# Side-chain replacements in a minibinder for an antitermination protein

The starting design was a helical minibinder of 81 residues, modelled with its second and third helices against our target, an antitermination protein from Enterobacterales.

Target sequence: MSRHVKDLLEAWGNWSMTRIGTEYKGMSTIAPIKFDDDRLWLSDEEGEIVDKAVAGLKKYDIDGYNIICLHYQHHISCRMIAKNWRKRPDYITAYMGRAESYIAGTVHTLLKATN

Starting binder: MSEGLKEFKELKEEVKEKHKEYSKLPPKEEARKMYELLEEQIKKVEELFEEADDEDEEDLFFAWAIKLHEMQYVYLRILRQ

Predicted starting complex, target first:
Amino acid sequence: MSRHVKDLLEAWGNWSMTRIGTEYKGMSTIAPIKFDDDRLWLSDEEGEIVDKAVAGLKKYDIDGYNIICLHYQHHISCRMIAKNWRKRPDYITAYMGRAESYIAGTVHTLLKATN
Amino acid sequence: MSEGLKEFKELKEEVKEKHKEYSKLPPKEEARKMYELLEEQIKKVEELFEEADDEDEEDLFFAWAIKLHEMQYVYLRILRQ
């Protein structure tokens, strides 16, 4: 897993939202979404690692967690998040950058522990 | 009723009407048409969000943008199978 953290989180958003959709009551089993671009795809093992890092962010920094979820799972732009939170856009982009760095570092640590 | 809220209600009705129309198509063809419709809808609701003067309207359009993206993702899954 040697991708830029933004690509990793985009793939995690796809992976996590697909997994949630397959657990709805009454739905048939749905195959995971597959993409032609490897940067948009996570295996379940990779997904669980990133998901654990995101869960760590939630405990550490709830606002950073919320920004990550809004942007990467729900595809809301940082500009829209900023306006909705009554903040300037650069406040949100800087905050997201810090949250992304936390996740990148945590994923790196988790990958070393599993090797 | 504000101009933005009137347009918002028209956009929601369009989604309902088009979904009913497209649901008669084969699944992948329905998904393609809905994906394209939702892309246009997302652009329009984002413009409504940017132009809104009222905080309640802003929150409404923000929540709907989330919903539109979630709906679009369902069709993307179908297209990628």

Helix 3 supplied most of the interface. At one end, its acidic residues faced target K83 and R86. Further along, binder F62 sat among target L70, I76 and M80, and the far end reached target M17, T18 and I33. Helix 2 lay alongside, against target M80 and K83.

Every structure and binding effect we will discuss was computed, and none was measured. Each candidate was made from the best design so far, which we will call the parent.

## 1. A65→F + R77→Q

Both replacements fell in helix 3, where A65 grazed target I76 and M80 and R77 rested against target T18. The candidate was predicted to bind more weakly. It could not be placed reliably on the target. Phenylalanine may have crowded the interface, or glutamine may have lacked arginine's reach, but the two effects could not be separated.

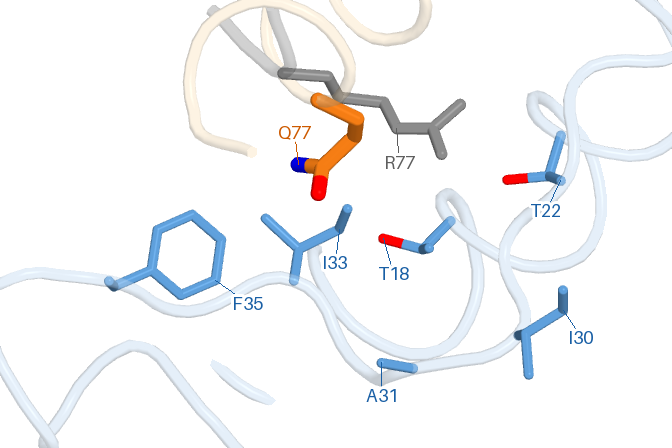
Binder R77→Q near target T18, I30 and I33, with the old side chain gray, the new one orange and target residues blue. Dashes in these pictures mark polar contacts in a single prediction; the discussion ignores those that don't recur across predictions.

## 2. F62→Y

On helix 3, F62 touched target L70, I76, M80 and N84. The calculation disfavored tyrosine here, and the binding arrangement became uncertain. Tyrosine adds only a hydroxyl, but burying that polar group in a largely hydrophobic patch was plausibly costly.

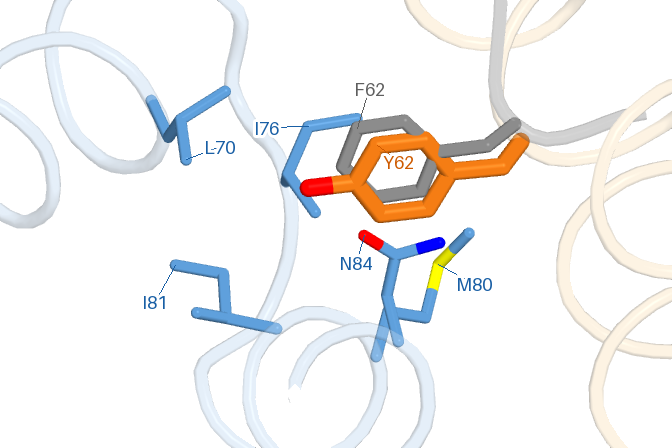
Binder F62→Y among target L70, I76, M80, I81 and N84.

## 3. E55→D + A65→G

Early in helix 3, E55 formed a salt bridge with target R86, while A65 lightly touched target I76 and M80. Shortening both had a negative predicted effect, and no dependable pose emerged. Aspartate might have reached R86 less easily, and glycine tends to loosen a helix, so either could have been responsible.

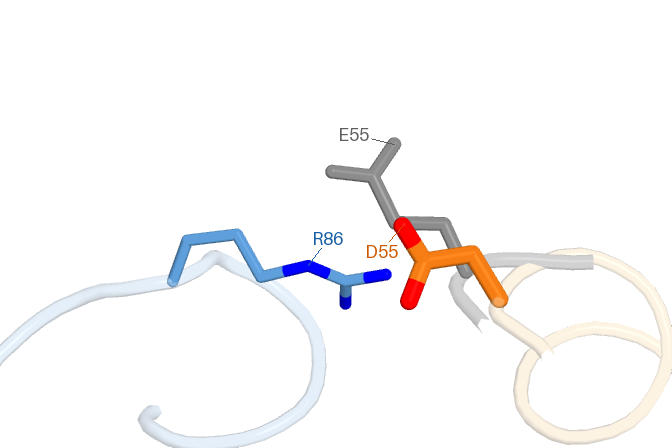
Binder E55→D beside target R86.

## 4. Q81→R

The binder's terminal residue, Q81, lay just beyond helix 3 and made no consistent contact with the target. With arginine, predicted binding was essentially unchanged, and the parent stayed. The new side chain only brushed target M27, S28, T29 and A31, probably too loosely to matter.

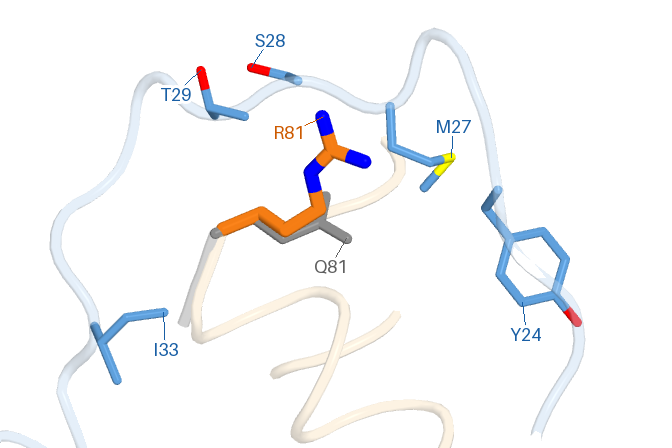
Binder Q81→R near target M27, S28 and T29, with the old binder laid onto the new pose.

## 5. E46→W

Over on helix 2, E46 lay against target M80. The tryptophan candidate came out behind in the prediction. Its placement was too uncertain to read contacts from. Aromatic rings often pair well with methionine, but this large, rigid one may not have fitted.

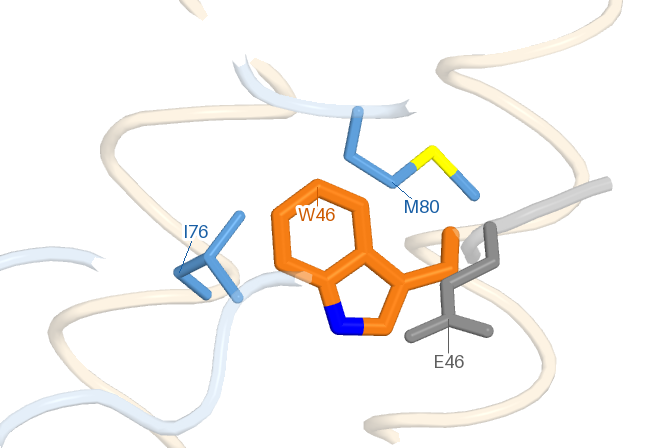
Binder E46→W beside target I76 and M80.

## 6. F49→W

One turn along helix 2, F49 leaned on target M80 and K83, and its backbone hydrogen-bonded to K83. This candidate was expected to be a weaker binder. It yielded no trustworthy pose, so we can only infer that a space suited to phenylalanine took the larger ring poorly.

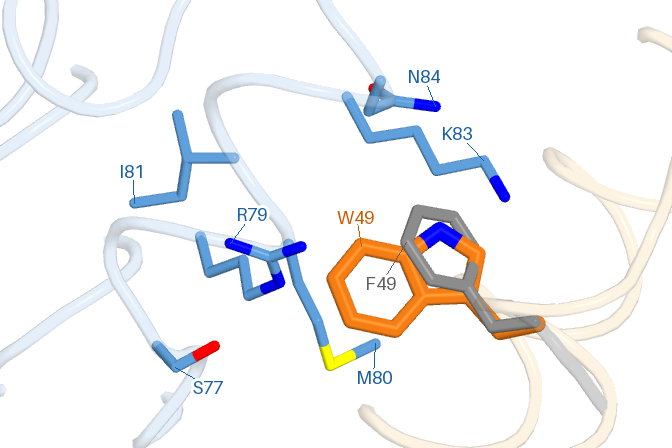
Binder F49→W near target M80, K83 and N84, with the variant laid onto the parent's pose.

## 7. H69→R

In the middle of helix 3, H69 met target H74 and H75. The arginine version was predicted to bind more tightly and became the parent. R69 kept both contacts, although it also came near target R39, a like charge. A flexible side chain may have fitted the histidines better, but the contacts did not explain the gain.

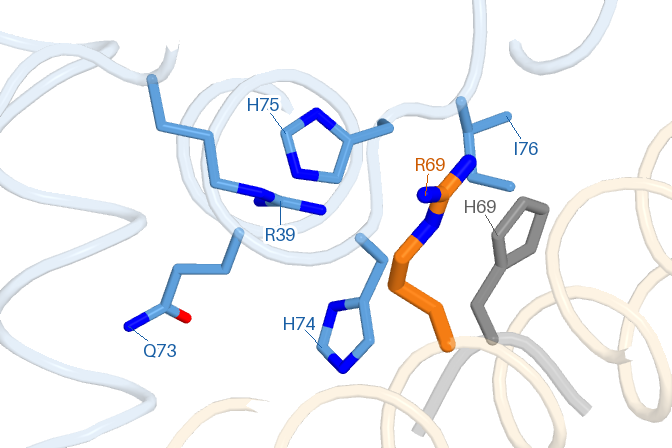
Binder H69→R with target R39, H74 and H75.

## 8. I66→Y

In this parent, I66 of helix 3 nestled against target L70, H74 and I76. Tyrosine was strongly disfavored by the calculation, and the binder no longer had a well-defined placement. Position 66 shared a hydrophobic patch with binder F62, and there was probably little room for a long ring with a polar tip.

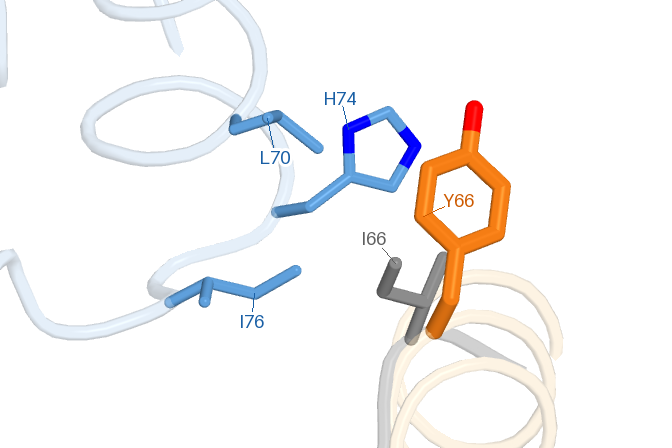
Binder I66→Y among target L70, H74 and I76.

## 9. E58→I

E58, on helix 3, lay along target K83 and formed salt bridges with target K83 and R86. The isoleucine candidate came out far ahead in the prediction and was carried forward.

I58 gave up both bridges but still touched K83. Elsewhere, the backbone of binder A52 gained a hydrogen bond to K83, binder R80 met target T18, and binder R69 and L76 ceased to contact target R39. Exposed salt bridges often contribute little, and a hydrophobic group against the lysine's carbon chain may have seated the binder better.

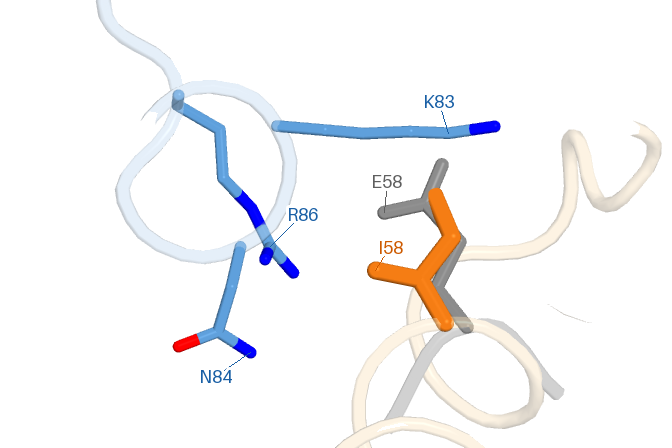
Binder E58→I beside target K83, N84 and R86.

## 10. Q41→N + E70→D

Q41 on helix 2 had no regular partner on the target, whereas E70 on helix 3 rested against target H74 and hydrogen-bonded to it. The prediction put this pair about level with the parent, and it was not kept. N41 remained out of contact, and D70 retained only the hydrogen bond, suggesting that the lost packing mattered little.

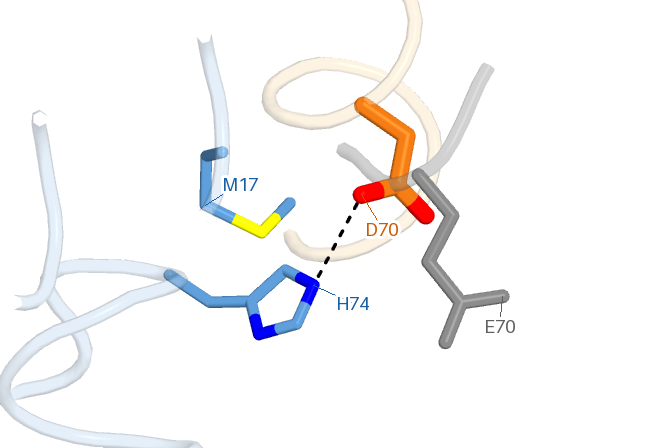
Binder E70→D near target M17 and H74.

## 11. R69→Y + E70→R

These helix 3 neighbors both touched target H74, with R69 also reaching target H75. The candidate was predicted to bind much more weakly.

Y69 contacted target H74, H75 and I76, and R70 kept the hydrogen bond to H74. However, the binder shifted: its R77 gained contacts with target T29 and I33, while its Y73 and R80 lost hydrogen bonds to target Q73 and T18, respectively. The added ring, the charge reversal or both may have forced a poorer fit.

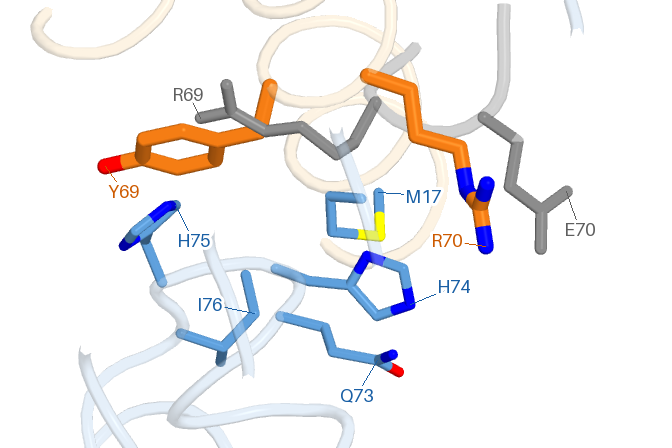
Binder R69→Y + E70→R facing target Q73, H74, H75 and I76.

## 12. R69→K + E70→D

Here the same two binder residues, facing target H74 and H75, changed shape while keeping their charges. The predicted effect was roughly neutral, so the parent stood.

K69 touched target H75 and I76 and hydrogen-bonded to the H75 backbone, while D70 bonded to H74. The pose moved, bringing binder Y73 and R77 onto target I33 but costing contacts such as binder I66 with target L70. Gains and losses may have cancelled.

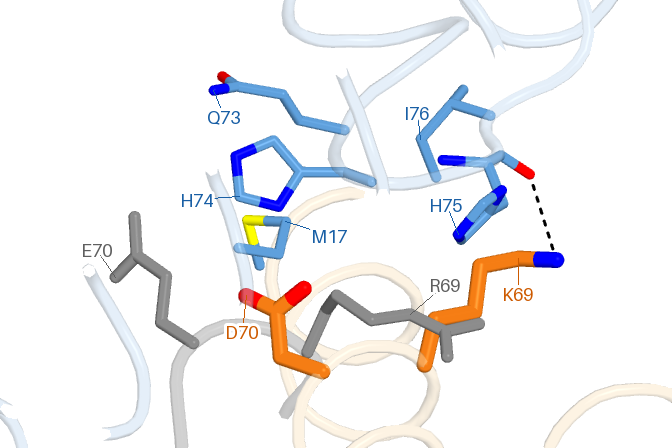
Binder R69→K + E70→D facing target Q73, H74, H75 and I76.

## 13. E46→K + V74→A

E46 on helix 2 still lay against target M80, and V74 on helix 3 made no lasting target contact. The calculation favored this candidate, and both replacements passed into the parent.

K46 kept the M80 contact and added a hydrogen bond to the backbone of target H75. Binder A74 stayed off the interface, and binder E70 lost its packing against target H74. Lysine, with a carbon chain for methionine and an amine for a backbone carbonyl, seemed a plausible contributor, though neither replacement was tested alone.

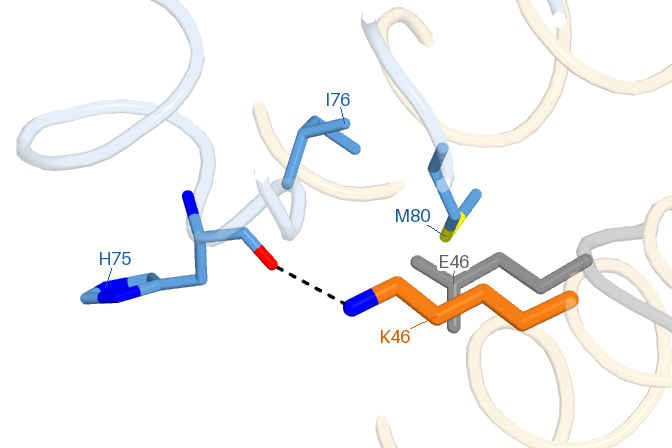
Binder E46→K with target H75, I76 and M80.

## 14. L76→V

Toward the end of helix 3, L76 touched target T18. The valine candidate was expected to bind about as well as the parent and was not retained. V76 kept T18, and both it and binder Y35 met target F35. Evidently, extra contacts did not guarantee a predicted gain.

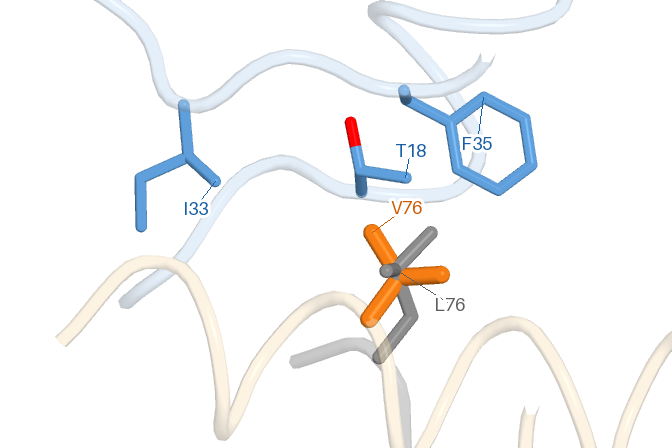
Binder L76→V near target T18, I33 and F35.

## 15. K46→G

K46 linked helix 2 to target M80 and the backbone of target H75. With glycine, the candidate fell far behind in the prediction. Both contacts vanished and the binder shifted. This suggested that the lysine side chain mattered, although glycine could also have destabilized the helix.

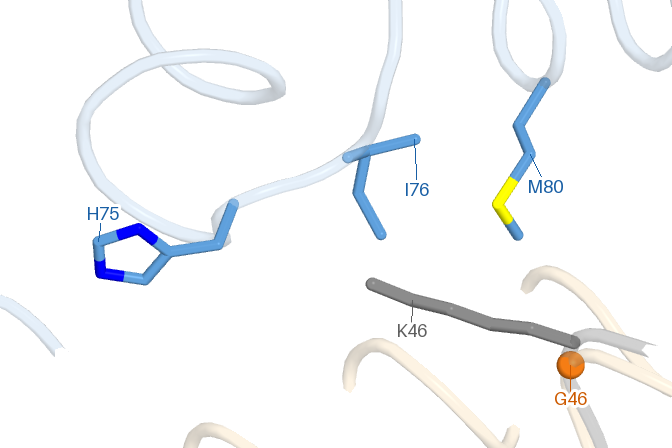
Binder K46→G with target H75, I76 and M80.

## 16. R77→Y

R77 on helix 3 rested on target T18 and hydrogen-bonded to the backbone of target M17. The predicted effect of tyrosine was negative. Y77 merely skimmed target T18 and T22, although binder E70 regained its packing against target H74. The rigid ring probably could not follow arginine's path to the backbone.

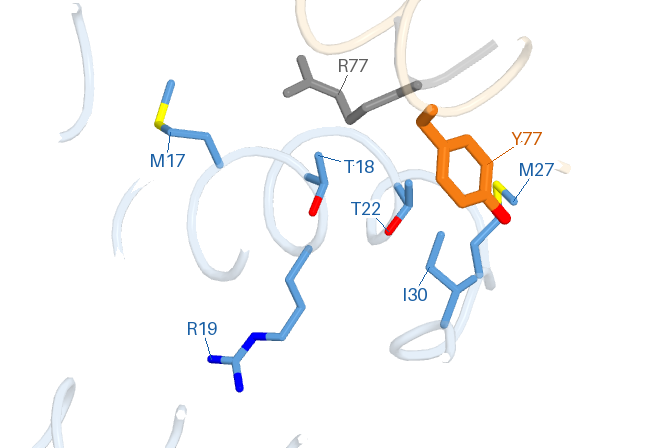
Binder R77→Y near target M17, T18 and T22.

## The resulting design and what the target wants

The best design was candidate 13, carrying E46→K + E58→I + H69→R + V74→A. It was predicted to bind much more tightly than the start, with a confidently modelled interface.

Final binder: MSEGLKEFKELKEEVKEKHKEYSKLPPKEEARKMYELLEEQIKKVKELFEEADDEDEIDLFFAWAIKLREMQYAYLRILRQ

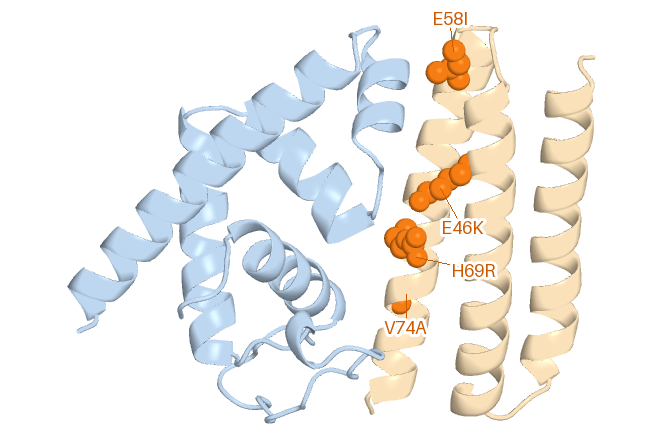
The whole final complex, with the target pale blue, the binder pale orange and side chains that differ from the start as orange spheres.

So what should we take away? The predictions favored a closely fitted hydrophobic center: binder F49, F62 and I66 over the surface formed by target L70, I76 and M80. Beside it, they preferred isoleucine to glutamate at binder position 58, against target K83, while binder E55 and D59 supplied the salt bridges to target R86.

Around that center, they favored long, flexible, basic side chains on the binder: K46 reaching target M80 and H75, R69 against target H74 and H75, and R77 at target M17 and T18. Binder Y73 and R80 added hydrogen bonds but were never varied. Lysine at 69, aspartate at 70, valine at 76 and arginine at 81 were tolerated in the candidates tried.

The calculations argued against larger or more polar rings at binder positions 49, 62 and 66, tryptophan or glycine at 46, and tyrosine at 77. They also disfavored A65→F + R77→Q, E55→D + A65→G and especially R69→Y + E70→R, though those warnings applied only to the pairs.